The target was a zinc finger DksA/TraR C4-type domain-containing protein from the Patescibacteria group.

Target sequence: MNDYTKYKKALDTEFENLGKELSKLGIQNIEDPSSWDVKNPEMDIMGADENEVADRSEEIQIDSIILNELTVRYNNVVRALRKLKDGTYGMCEIDGKPIEEDRLQANPSARTCMEHVEQEQV

Starting nanobody, numbered sequentially along the chain: QVQLQESGGGLVQAGGSLRLSCAASGNDSIFWPMGWYRQAPGKEREFVASITYFGNTNYADSVKGRFTISRDNAKNTVYLQMNSLKPEDTAVYYCAVDDLLSGDEGGYARYWGQGTQVTVSS

Here is the predicted structure of the unmutated complex.
């Protein structure tokens, strides 16, 4: 099983979708592209009263949680695309054996086989 | 391999404007961040502006409000509109692209153009 190119279109699509969502919530770090920072809130609170400041602070906390989850997914997609480019795609990172085809079909950015899913690093 | 070609440099009087262009070629597709850096004689190369494929921008403090970065993804071209130019802006301006698939885990490989001279006379 050595033709994984069928997953590239799905991974490219996921890359674009995740990048668009991440760009709404944060700014990609120029010196570390795996890192995204929540957008600066101070410009949105100019002239705001105390209740609006509290509401925006809670909104930023929620956005940070969402940003963190999306960042993990984005980085897995980039990693998978990198593996496609260098010819290492489709192998479990734990034991080096091929990842199950139905797992890759469901999640093209999977890093491990089902046996080792609990050892997947984030 | 990514190839970058800058254009649009030249001599301009202080207060004037220039528009730099940088076309990227050499890969099947280039979805990566692009940016501008500059180097004055005897100084280190410094960041000017960057833009992600998704339109997210970042600027050095010294150029905010005067310079605008944009990109045309269909042409793989990034632009730098430079207004209100000052003698301090005199430098060789380099285009850069960050290939997220060619770097180490979580990183990138940066490719540089040949540079274009911008000279601002007082």
């Amino acid at each position: 099983m050595n033709d994984y190119t069928k997953y590239k279109k799905a991974l490219d699509t996921e890359f674009e979708n995740l990048g668009k969502e991440l760009s709404k919530l944060g700014i990609q770090n120029i010196e570390d592209p795996s890192s995204w920072d929540v957008k600066n809130p101070e410009m949105d609170i100019m002239g705001a009263d105390e209740n609006e400041v509290a509401d925006r602070s809670e909104e930023i906390q929620i956005d940070s949680i969402i940003l963190n989850e999306l960042t993990v997914r984005y980085n897995n997609v980039v990693r998978a695309l990198r593996k496609l480019k260098d010819g290492t795609y489709g192998m479990c990172e734990i034991d080096g054996k091929p990842i199950e085809e139905d797992r890759l079909q469901a999640n093209p950015s999977a890093r491990t086989c089902m046996e080792h899913v609990e050892q997947e690093q984030v | 391999q990514v190839q970058l070609q800058e254009s649009g440099g030249g001599l301009v009087q202080a207060g004037g404007s220039l528009r730099l262009s940088c076309a990227a070629s050499g890969n099947d597709s280039i979805f990566w961040p692009m940016g501008w850096y500059r180097q004055a004689p005897g100084k280190e190369r410094e960041f000017v502006a960057s833009i992600t494929y998704f339109g997210n921008t970042n600027y050095a403090d010294s150029v905010k409000g005067r310079f605008t970065i944009s990109r045309d993804n269909a042409k793989n071209t990034v632009y730098l509109q430079m207004n209100s130019l000052k003698p301090e802006d005199t430098a060789v301006y380099y285009c850069a692209v960050d290939d997220l698939l060619s770097g180490d885990e979580g990183g990138y490989a940066r490719y540089w153009g040949q540079g274009t001279q911008v000279t601002v006379s007082s």

All structures and effects on binding here are computed, and are best read as plausible estimates rather than measurements.

## Mutant 1: L101M, G103E

With L101M and G103E, the starting template was predicted to remain the better binder. In CDR3, Leu101 had rested against target Leu81, Arg82 and Lys85, while the Gly103 backbone hydrogen-bonded to Arg82. The mutant could not be placed reliably, leaving either mutation a possible cause.

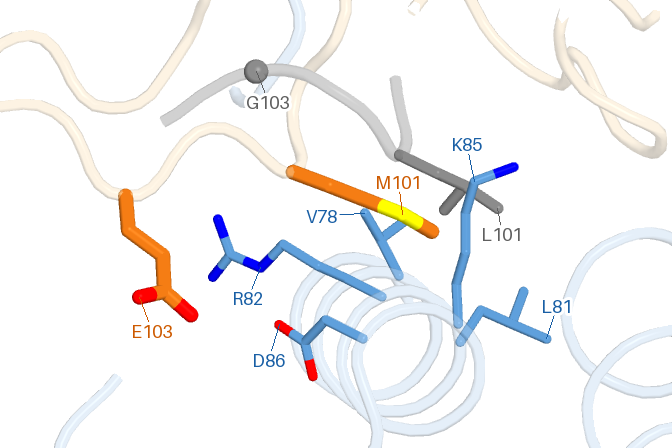
L101M and G103E near target Leu81, Arg82 and Lys85, with old side chains gray, new ones orange and target residues blue. Throughout, dashed lines are the polar contacts of just the one model drawn; some don't hold up in repeat predictions, and the text doesn't count them.

## Mutant 2: G106N

G106N left predicted binding about the same. Gly106 in CDR3 had only grazed target Asp32, Pro33, Ser34 and Arg82, and asparagine found no lasting partner. The template was kept.

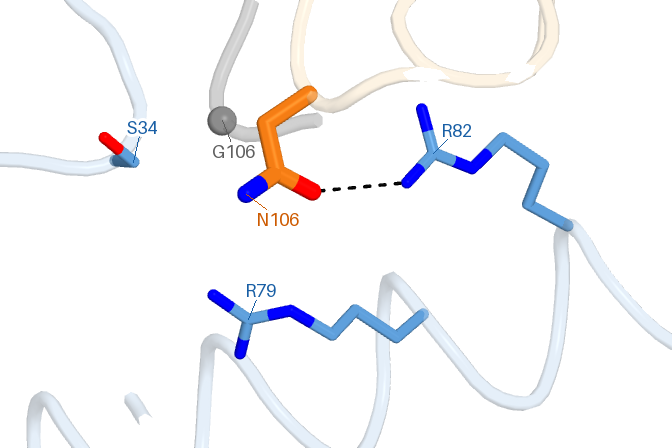
G106N with target Ser34, Arg79 and Arg82.

## Mutant 3: F54S

The predicted affinity of F54S came out behind the template's. Phe54 in CDR2 had covered Phe15, Glu16 and Gly19 on a target helix. Serine gave no dependable pose, probably because a small polar side chain could not replace that broad nonpolar contact.

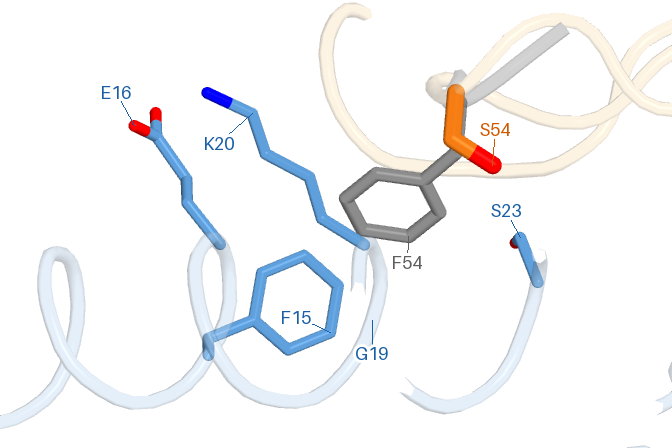
F54S laid onto the template's pose, with target Phe15, Glu16 and Gly19.

## Mutant 4: Y108F

Y108F strengthened the modelled interaction and became the template. Both rings at this CDR3 position lay against target Glu31 and Pro33, while binder Gly103 lost its backbone hydrogen bond to target Arg82. The contacts did not explain the gain, though dropping the hydroxyl may have made the ring easier to bury.

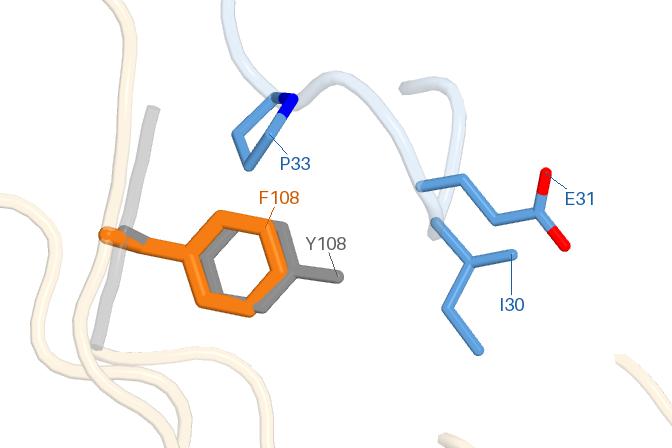
Y108F with target Ile30, Glu31 and Pro33.

## Mutant 5: W32Y

W32Y was predicted to be roughly neutral and was not adopted. Neither aromatic residue at this CDR1 position touched the target consistently. Binder Phe31 lost contact with target Asp12, and binder Phe54 with target Phe15, at little apparent cost.

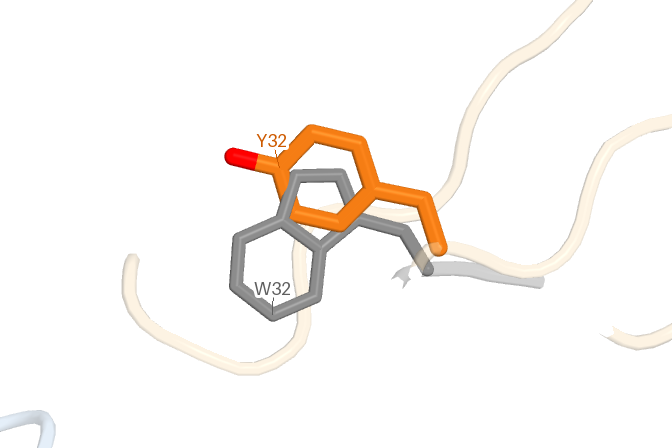
W32Y, with no target residue close enough to be drawn.

## Mutant 6: S29M, Y53N

S29M with Y53N left expected affinity essentially as it was, and the template stayed. Ser29 in CDR1 had skimmed target Lys8 and Asp12, whereas methionine held no contact. In CDR2, Tyr53's packing against target Glu16 gave way to a faint asparagine contact with Phe15. Binder Phe31 left target Asp12, but binder Asn56 gained packing and a hydrogen bond to the backbone of target Ser23, perhaps compensating.

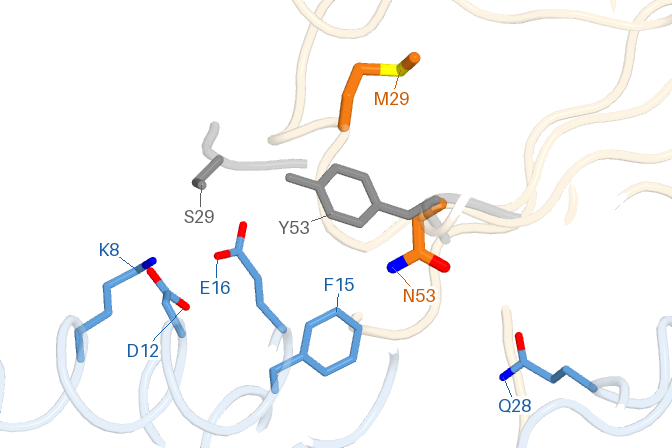
S29M and Y53N with target Lys8, Asp12, Phe15 and Glu16.

## Mutant 7: F31V, L100N

With F31V and L100N, the template was predicted to be by far the better binder. Phe31 in CDR1 had contacted target Asp12 and Phe15. Leu100 in CDR3 had met target Pro33 and hydrogen-bonded to Arg82 through its backbone. No trustworthy pose emerged. Shrinking one hydrophobic side chain and making another polar plausibly removed too much packing, though their shares were unresolved.

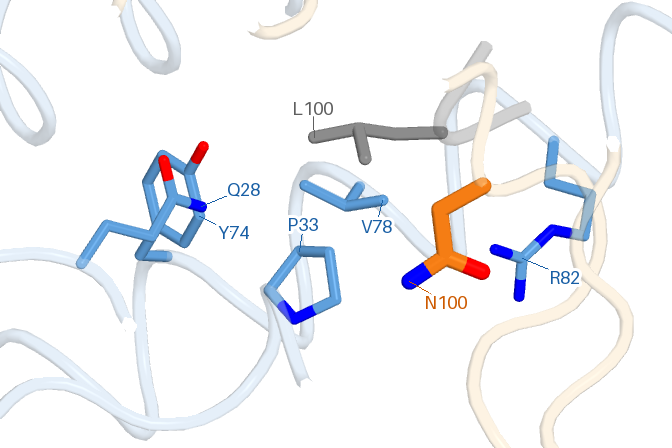
L100N laid onto the template's pose, with target Pro33, Val78 and Arg82.

## Mutant 8: G106T, F108Y

Under G106T and F108Y, predicted binding suffered. Threonine lost glycine's marginal contacts with target Asp32, Ser34 and Arg82. The restored tyrosine stayed against target Pro33 and exchanged packing with Glu31 for a hydrogen bond. The result agreed with the earlier preference for Phe108, although threonine may also have contributed.

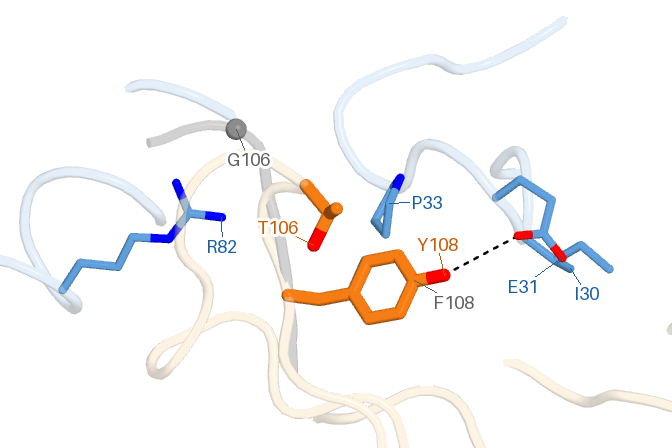
G106T and F108Y with target Glu31, Pro33 and Arg82.

## Mutant 9: N56L, F108Y

The computed affinity of N56L with F108Y fell far behind the template's, and the binding mode became uncertain. Leucine could not reproduce the side-chain hydrogen bonding of Asn56, a CDR2 residue bonded to target Ser23. The mutant also restored the less favored tyrosine beside target Glu31 and Pro33, so leucine's effect was not isolated.

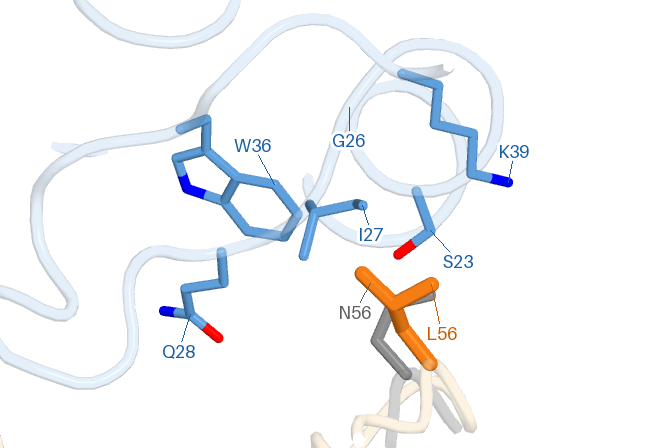
N56L with target Ser23, Ile27 and Lys39.

## Mutant 10: F54L, D98G

F54L with D98G greatly weakened the modelled interaction, leaving no convincing pose. Phe54 had spanned target Phe15, Glu16, Gly19 and Lys20, whereas Asp98 in CDR3 only brushed target Ile30. As with serine, losing the ring was a likely cause, but glycine could also have loosened CDR3.

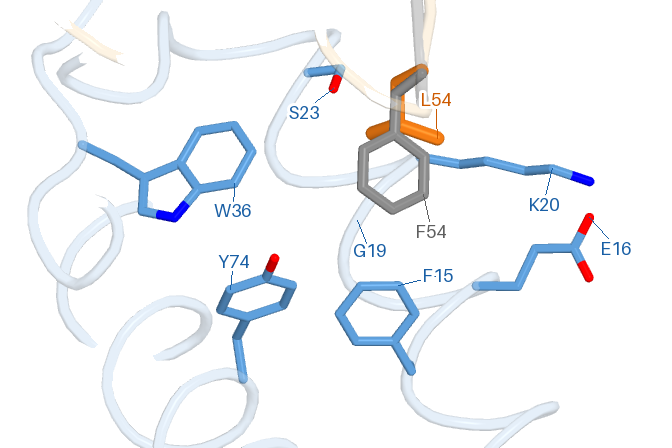
F54L laid onto the template's pose, with target Phe15, Glu16, Gly19 and Lys20.

## Mutant 11: W32Y, P33F

W32Y with P33F was a large predicted gain and became the template. In CDR1, Trp32 had lacked a regular partner and Pro33 had scarcely reached target Gln28. Now Tyr32 hydrogen-bonded to the backbone of target Ile30 and leaned against target Pro33, while Phe33 met that same isoleucine.

Binder Asp28, Tyr53 and Phe54 gained packing with target Lys85, Phe15 and Tyr74, respectively. Binder Phe31 left target Asp12 and Phe15, and binder Asn56 lost its bond to target Ser23. Since W32Y alone had been neutral, Phe33 seemed necessary, possibly both covering nonpolar surface and positioning the tyrosine.

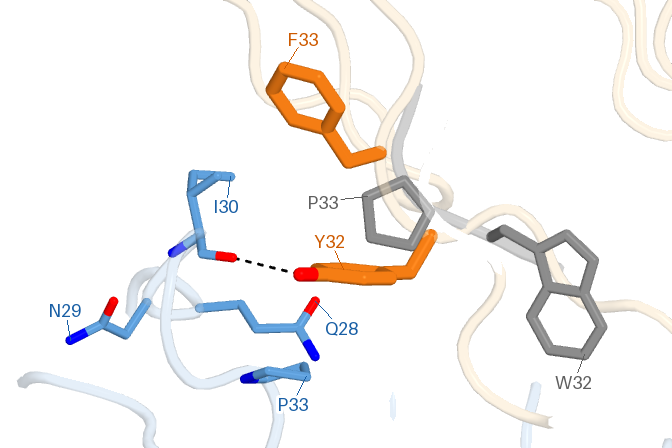
W32Y and P33F with target Gln28, Ile30 and Pro33.

## Mutant 12: I30P, N56E

I30P with N56E sharply weakened expected affinity. Binder Ile30 in CDR1 had packed against target Phe15, a contact proline lost. Glu56, like asparagine, stayed peripheral near target Ile27, also grazing Ser23 and Lys39. Binder Ser29 gained a hydrogen bond to target Lys85, but binder Asp28 lost its packing there, Tyr32 its bond to target Ile30, and Phe54 its contact with target Lys20. These losses suggested that proline had distorted CDR1.

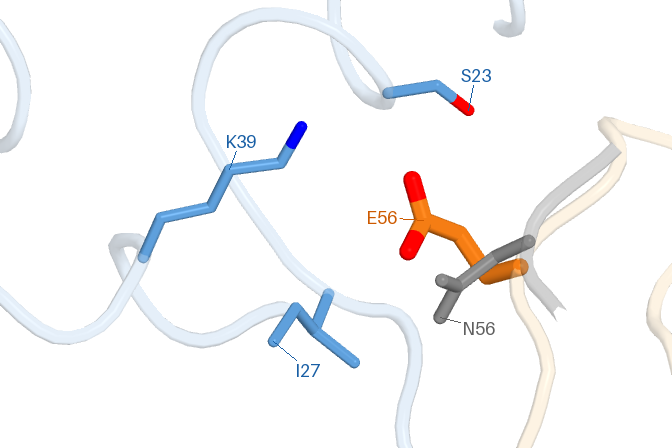
N56E with target Ser23, Ile27 and Lys39.

## Mutant 13: G106N

On the updated template, G106N was predicted to be an even match and was not kept. Asparagine again replaced glycine's fleeting contacts with nothing lasting, and binder Phe54 slipped away from target Lys20.

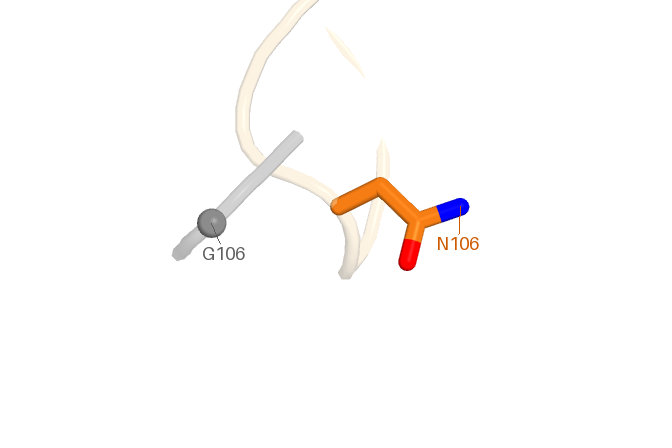
G106N with the old binder laid onto the new pose and no target residue close enough to be drawn.

## Mutant 14: D28Q

With D28Q, predicted binding was largely unaffected, so aspartate stayed. Both residues at this CDR1 position lay against target Lys85 and hydrogen-bonded to it through their backbone, suggesting that the negative charge was dispensable.

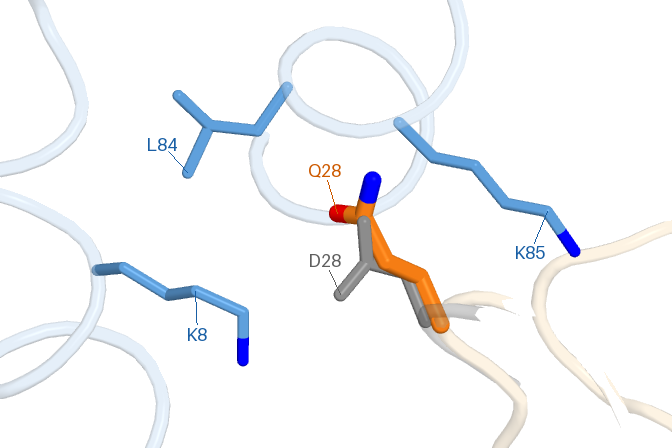
D28Q with target Lys8, Leu84 and Lys85.

## Mutant 15: N56E, D98H

The computed affinity of N56E with D98H came out ahead, making this mutant the template. Position 56 still only skimmed target Ile27, and His98 lightly touched target Ile30, where aspartate had made no consistent contact. Binder Arg110 gained a salt bridge with target Glu31, perhaps freed by the removal of Asp98's charge. Neither mutation could be credited alone, but Glu56 appeared tolerable, pointing further to proline in mutant 12.

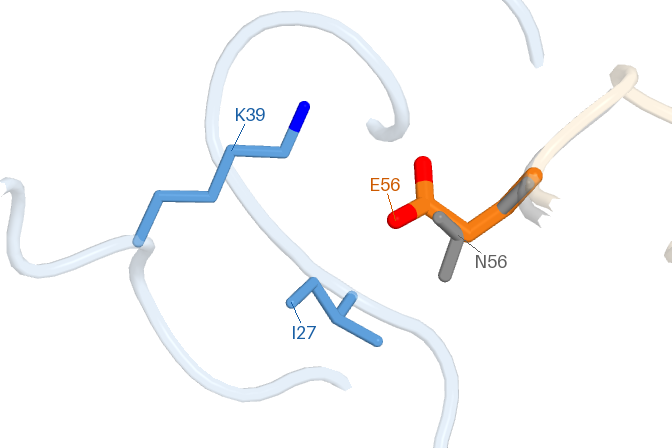
N56E with target Ile27 and Lys39.

## Mutant 16: L100Y, D104Q

L100Y with D104Q lost modelled binding strength against the template. Leu100 had nestled among target Phe15, Pro33 and Val78. Tyrosine kept the latter two and the backbone bond to Arg82, exchanged Phe15 for Tyr74, and hydrogen-bonded to the backbone of target Pro33 and Ser34. In CDR3, Gln104 lost aspartate's backbone bond to target Arg82, and Gly107 lost its own.

Binder Glu56 gained a salt bridge with target Lys39, while binder Phe54 left target Glu16. The new polar contacts apparently did not repay the weakened hold on Arg82.

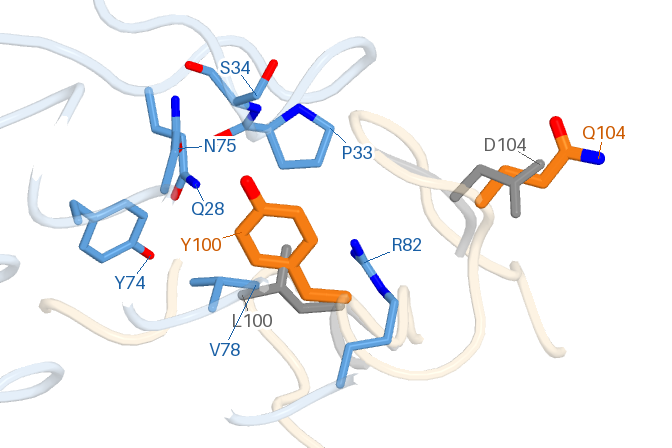
L100Y and D104Q with target Pro33, Ser34, Tyr74, Val78 and Arg82.

## What the predictions favored

The best design was mutant 15, carrying W32Y, P33F, N56E, D98H and Y108F. It had a confidently modelled interface and was predicted to bind far better than the start.

Final sequence: QVQLQESGGGLVQAGGSLRLSCAASGNDSIFYFMGWYRQAPGKEREFVASITYFGETNYADSVKGRFTISRDNAKNTVYLQMNSLKPEDTAVYYCAVHDLLSGDEGGFARYWGQGTQVTVSS

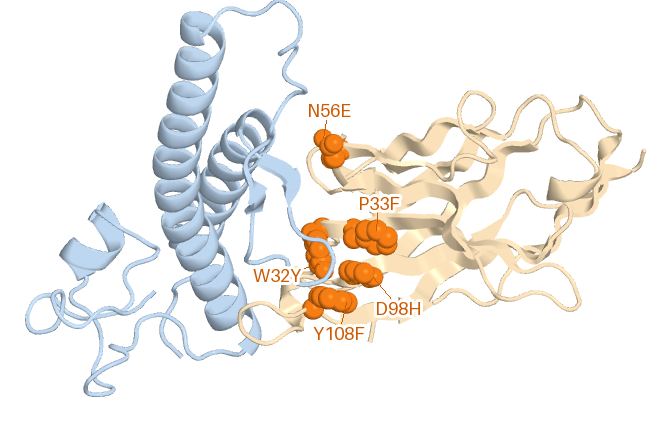
The final complex, with the target pale blue, the binder pale orange and side chains that differ from the start as orange spheres.

The predictions favored aromatic cover for the target's Ile30–Pro33 loop, supplied by binder Tyr32, Phe33 and Phe108. Around target Phe15, they favored binder Phe54, supported by Ile30 and Leu100. Binder Tyr53 also contributed there, though it had seemed replaceable earlier.

CDR3 held target Arg82 through backbone hydrogen bonds from positions 100, 103, 104 and 107, with Leu101 alongside. Binder Asp99, Glu105 and Arg110 supplied complementary charges for target Lys85, Arg79 and Glu31, respectively, and binder Ser102 hydrogen-bonded to Lys85. None of these four was varied.

Binder Gln28 and Asn106 were tolerated, while Ser54 and Tyr108 were disfavored. On the weaker evidence of paired mutations, the predictions also argued against Leu54, Pro30, Leu56, asparagine or tyrosine at 100, and changes that disturbed the CDR3 backbone around target Arg82.